# Editing a nanobody against a YgiT-type zinc finger protein

The target, a bacterial YgiT-type zinc finger protein: MKCIICHGDNIQMTMIQETLKIENDLVYVPISIPVCRNCGERYYDRKTMRFLEQLYQTLRKEKQMNLQEIGKILLYSCDNVQSELNQIRSHL

The starting nanobody, numbered sequentially along the chain: QVQLVESGGGLVQAGGSLRLSCTASGYSFSSYRLAWYRQAPGKERELVAAITVFGSENYADSVKGRFTISRDNTKNTVSLQMDSLKPEDTAVYYCNARDAGGGLDPAGYFWGQGTQVTVSS

All structures and binding effects here are computational predictions, not experimental measurements.

## 1. S56W + A100P

In the binder's CDR2, S56 touches target T19 and hydrogen-bonds to its backbone; in CDR3, A100 rests against target M49. The design outperforms the start in silico and becomes the parent, the basis for further edits.

W56 gives up the hydrogen bond but spans T19 and target L26, while P100 keeps M49. Binder F54 gains contact with target E18 and a backbone hydrogen bond to K21, and binder Y109 hydrogen-bonds to target E41. Broader nonpolar contact and a stiffer CDR3 could both contribute.

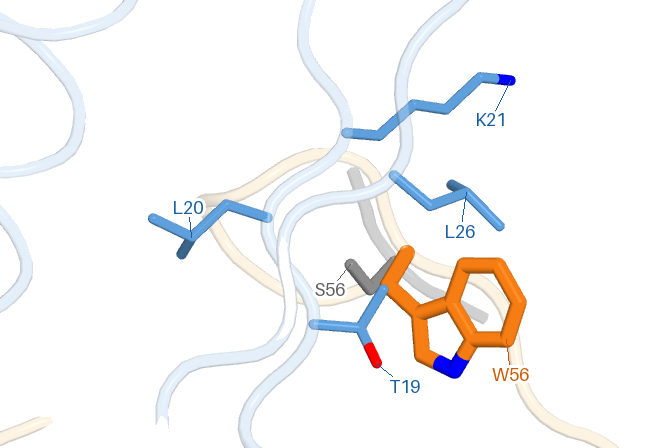
S56W beside target T19, L20, K21 and L26, with the old side chain gray, the new one orange and target residues blue. In every panel, a dashed line is a polar contact in that particular model; a bond that most other predictions lack is treated as absent in the text.

## 2. R33I + G101D + Y109I

R33, in CDR1, only grazes target E41. In CDR3, G101 makes a backbone hydrogen bond with target R46, and Y109 covers I4, I5 and Y43 while bonding to E41. In silico, this design greatly underperforms the parent.

No reliable binding pose emerges. Removing two polar groups near E41 may be costly, but the edits cannot be separated.

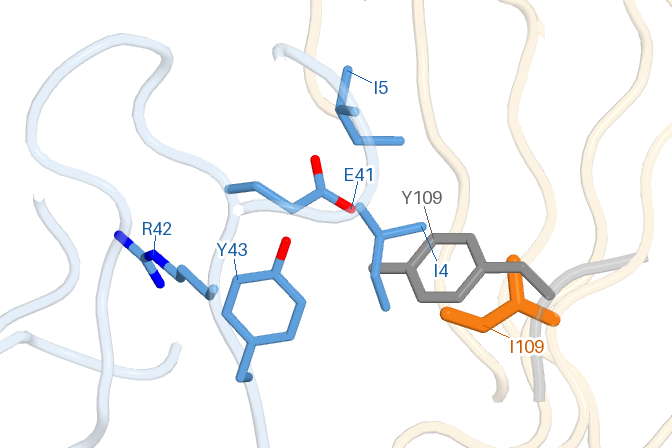
Y109I, overlaid on the parent's pose, near target I4, I5, E41 and Y43.

## 3. F54V + Y109D

F54 nestles among target E18, L20, M49, L52, E53 and Y56, and Y109 lies over I4 and I5. The pair underperforms badly in silico.

The binder cannot be placed with confidence. Valine is probably too small for the phenylalanine's site, and aspartate would bring negative charge to a greasy patch beside E41.

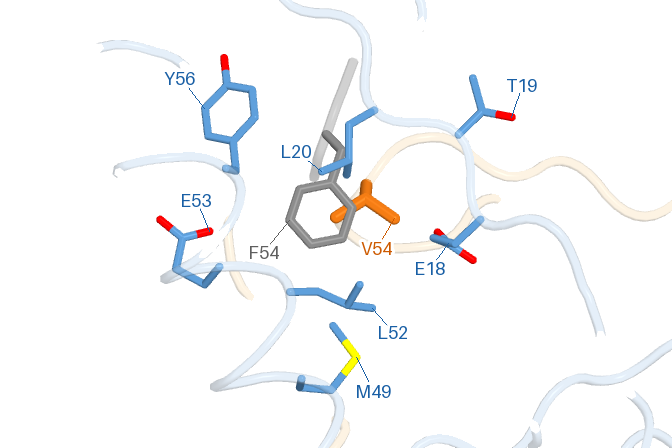
F54V among target L20, M49, L52 and Y56.

## 4. G103P + Y109W

G103, in CDR3, shares a backbone hydrogen bond with target Y44; Y109 touches I4, I5, Y43 and E41. The result underperforms the parent in silico by a wide margin.

Its pose is uncertain. Proline restricts the backbone and has no amide hydrogen to donate, while tryptophan may crowd the tyrosine's site.

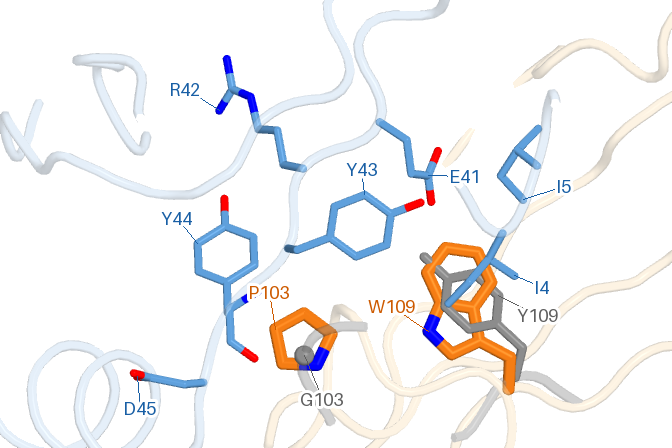
Y109W and G103P, superimposed on the parent's pose, near target I4, I5, Y43 and Y44.

## 5. W56Y + G103V

W56 lies against target T19 and L26, and G103 bonds to the backbone of target Y44. In silico, the design heavily underperforms.

No dependable complex is predicted. Branched valine may disfavor a loop shape that glycine allows, and tyrosine offers less surface than tryptophan.

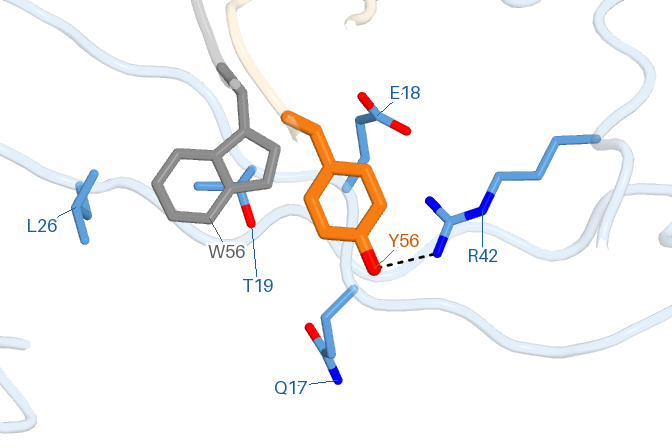
W56Y near target E18, T19 and L26.

## 6. R33Q + G102R + L104W

R33 brushes target E41. Within CDR3, G102 skims target Y44 and R46, and L104 touches M1 and Y43. Together the edits underperform sharply in silico.

The binder's position is unresolved. Arginine beside R46 could be repelled, or two large side chains may overfill the loop.

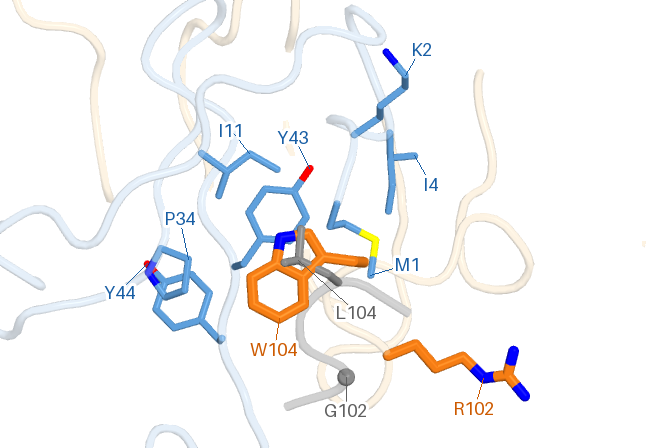
L104W and G102R near target M1, I4, Y43 and Y44.

## 7. R98T + Y109F

R98, in CDR3, forms a salt bridge with target E41, hydrogen-bonds to the R42 backbone and leans on Y43. Y109 also bonds to E41. This design strongly underperforms the parent in silico.

No trustworthy pose remains. Phenylalanine lacks only a hydroxyl, so the more drastic loss of charge and reach at 98 is the likelier cause.

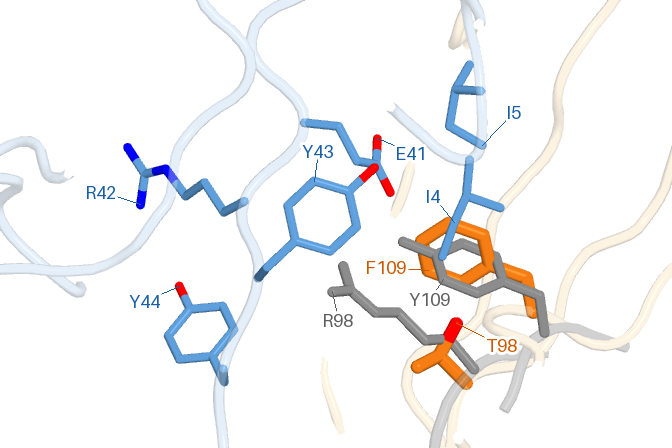
Y109F and R98T, placed on the parent's pose, near target I4, E41, R42 and Y43.

## 8. R98L + G102L + L104W

R98 pairs with target E41, G102 lightly contacts Y44 and R46, and L104 meets M1 and Y43. The in silico result is a design that underperforms severely.

The docking is unclear. Leucine cannot supply the salt bridge, though added bulk at 102 and 104 could also be responsible.

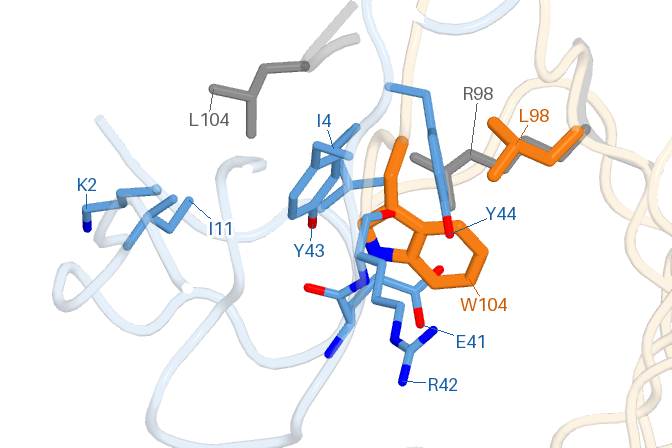
L104W and R98L, laid over the parent's pose, near target I4, I11, E41 and Y43.

## 9. V53I + G55N + G101D

In CDR2, V53 grazes target M49 and Y56, and G55 grazes K21. G101 bonds to target R46 through the backbone. The design outperforms the parent in silico, and all three edits carry forward.

I53 contacts target E53, and N55 hydrogen-bonds to target Y56. D101 touches M49 and forms a salt bridge with R46, as binder D99 loses its own. Filling out these light contacts plausibly helps. G101D also appeared in design 2, so that setback probably reflects its accompanying edits.

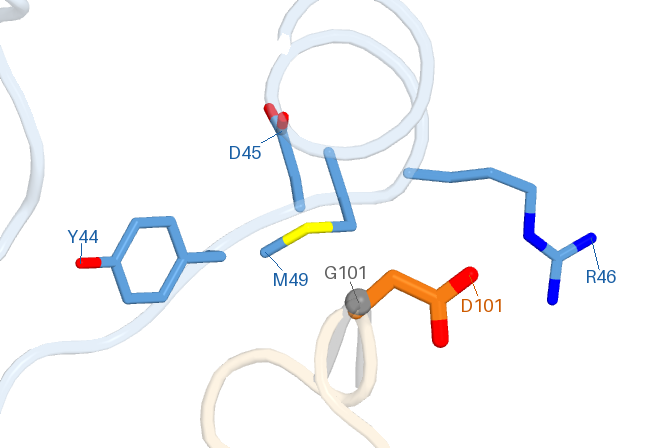
G101D beside target Y44, D45, R46 and M49.

## 10. R98K + D99R + Y109L

R98 engages target E41, R42 and Y43; neighboring D99 now has no steady partner; Y109 touches I4, I5, Y43 and E41. In silico, the combination outperforms the parent and replaces it.

K98 preserves the arginine's interactions and adds I4, while L109 retains I4 and I5. Binder P100 and D101 settle against target Y44, with P100 taking over the backbone hydrogen bond from G103. Binder P106 leaves I4, and framework Y37 loses its hydrogen bond to E41. The reseated loop may explain the gain, though R99 sits near the like-charged target R46 and offers no obvious benefit. Position 109 evidently can do without a ring or hydroxyl.

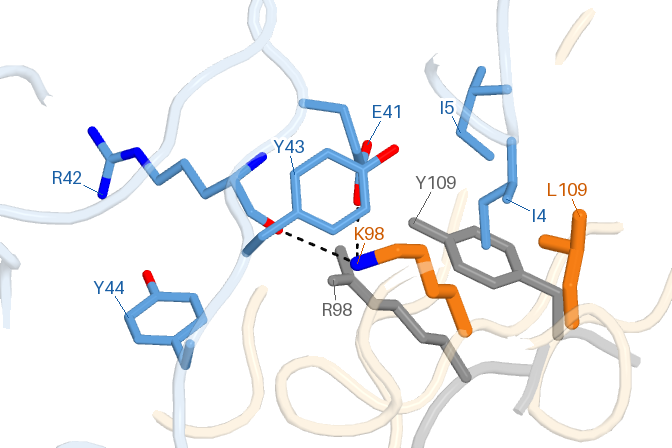
R98K and Y109L near target I4, I5, E41 and Y43.

## 11. I53L + D101I

Binder I53 touches target E53, while D101 contacts Y44 and M49 and pairs with R46. This design underperforms the parent in silico.

L53 only skims the target helix. I101 keeps contact with R46 and M49 but loses Y44 and the salt bridge. Those losses seem to outweigh a new contact from binder L104 to target I11 and the separation of R99 from R46.

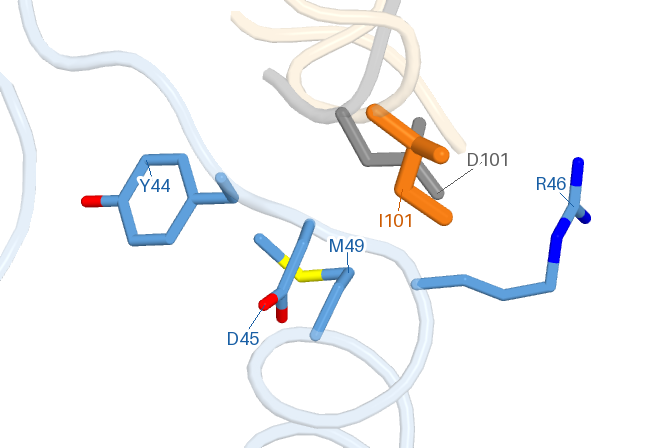
D101I beside target Y44, R46 and M49.

## 12. F54R + N96W

F54 sits among target E18, L20, L52, E53 and Y56; N96, at the base of CDR3, brushes target I5. In silico, the pair underperforms by a long way.

No convincing pose is found. Despite nearby glutamates, arginine may suit the leucine-lined site poorly, and tryptophan may not fit at 96.

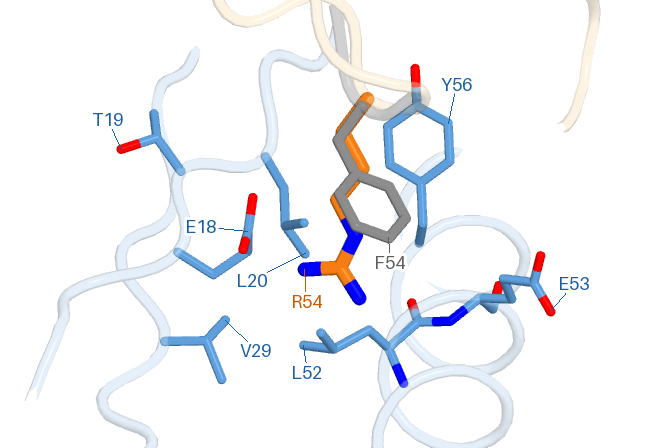
F54R, set on the parent's pose, among target E18, L20, L52 and Y56.

## 13. R33V + I53L + F54V

R33 forms a salt bridge with target E41 in this parent, I53 meets target E53, and F54 lies between strand and helix. The design underperforms drastically in silico.

Its placement is unreliable. I53L left a pose intact in design 11, which points toward the lost charge or the lost ring.

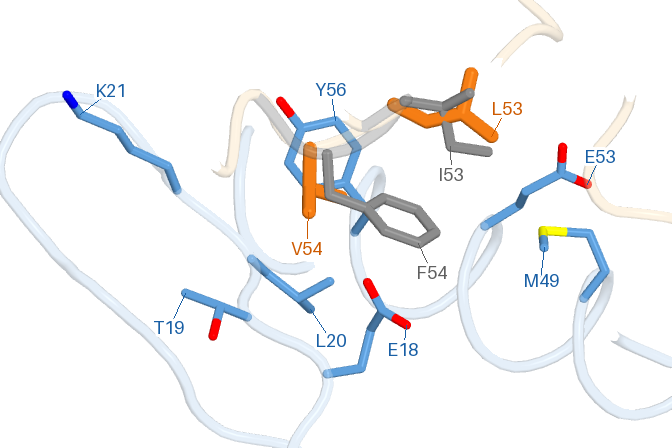
F54V and I53L, mapped onto the parent's pose, near target L20, E53 and Y56.

## 14. W56H + D101Y + G103F

W56 covers target T19 and L26, D101 pairs with R46, and G103 lightly touches I4 and Y43. These edits greatly underperform in silico.

A pose is still predicted. H56 loses L26, Y101 keeps the aspartate's neighbors without the salt bridge, and binder P100 loses its side-chain contact with Y44. F103 reaches target M1, P34 and Y43, but that extra surface apparently does not compensate.

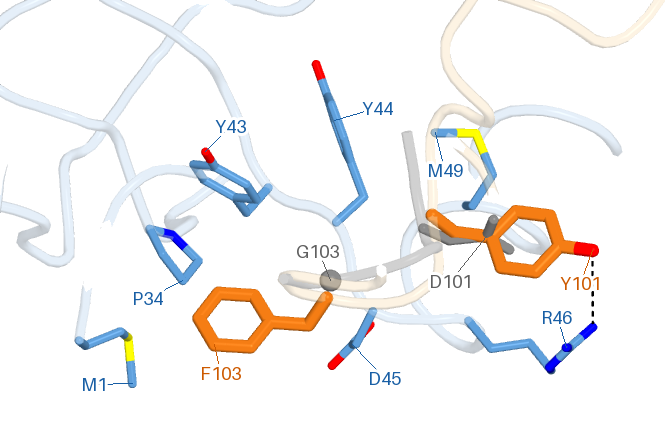
D101Y and G103F near target M1, P34, Y43 and R46.

## 15. F54I + W56T + L104Y

F54 and W56 cover the target strand around T19 and L20, while L104 touches M1, I4 and Y43. In silico, the design underperforms the parent markedly.

The model settles on no firm pose. Shrinking both CDR2 aromatics probably strips away nonpolar contact, and tyrosine may be too bulky at 104.

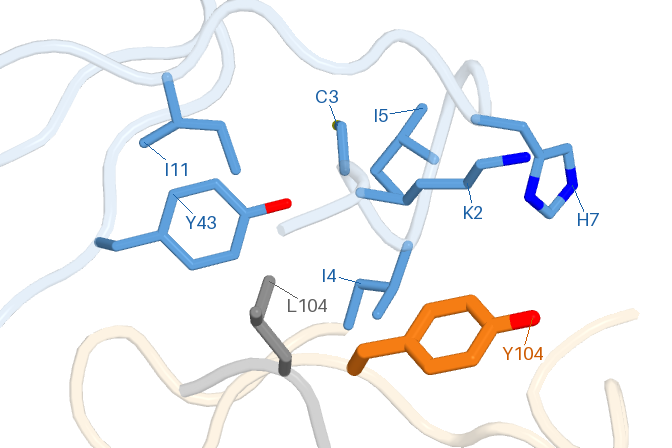
L104Y, shown on the parent's pose, near target I4, I11 and Y43.

## 16. N96F + P100V + G103L

N96 grazes target I5, P100 contacts M49 and bonds to the Y44 backbone, and G103 skims I4 and Y43. The trio underperforms steeply in silico.

The binding mode is undetermined. Swapping out proline and glycine may reshape CDR3, although no single edit can be blamed.

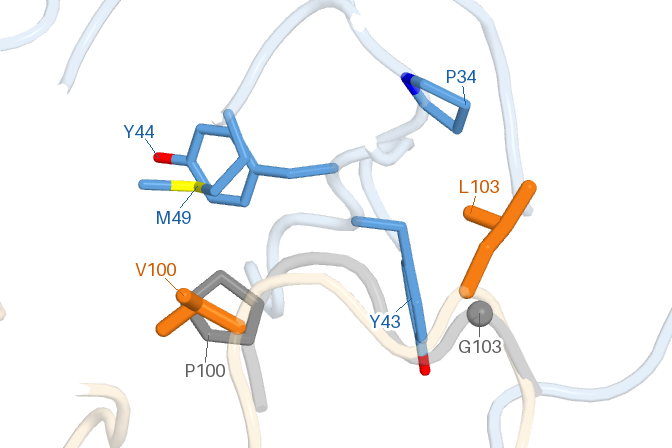
P100V and G103L near target P34, Y43, Y44 and M49.

## What the predictions favor

Design 10 is the best overall, carrying V53I + G55N + S56W + R98K + D99R + A100P + G101D + Y109L. It far outperforms the start in silico, with a moderately confident interface.

Its sequence: QVQLVESGGGLVQAGGSLRLSCTASGYSFSSYRLAWYRQAPGKERELVAAITIFNWENYADSVKGRFTISRDNTKNTVSLQMDSLKPEDTAVYYCNAKRPDGGLDPAGLFWGQGTQVTVSS

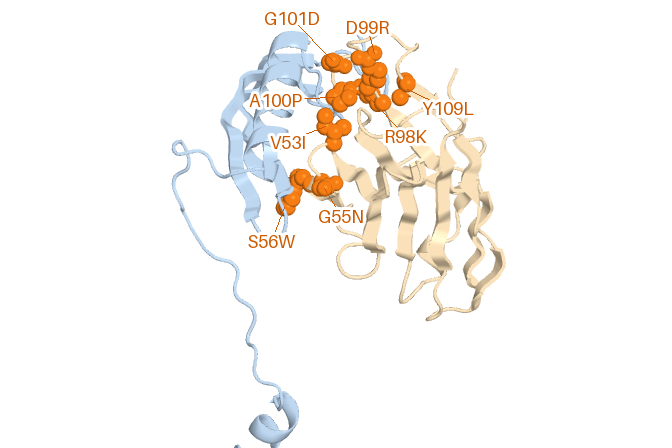
The final complex, with the target pale blue, the binder pale orange and side chains that differ from the start as orange spheres.

Because edits always came in groups, preferences at individual positions are inferences. In CDR2, the predictions favor large aromatics: F54 against target L20, L52 and Y56, and W56 over T19 and L26. Alongside them, I53 meets target E53 and N55 hydrogen-bonds to target Y56.

Target E41 appears to want positive partners, supplied by R33 and by lysine or arginine at 98. Target R46 suits aspartate at 101, with P100 against Y44 and M49. The patch formed by target M1, I4, I5 and Y43 accommodates leucines at 104 and 109, with framework Y37 against I5.

The predictions argue against shrinking the CDR2 aromatics, removing the charges at 33, 98 or 101, replacing glycine at 102 or 103, and putting aromatic bulk at 96 or 104.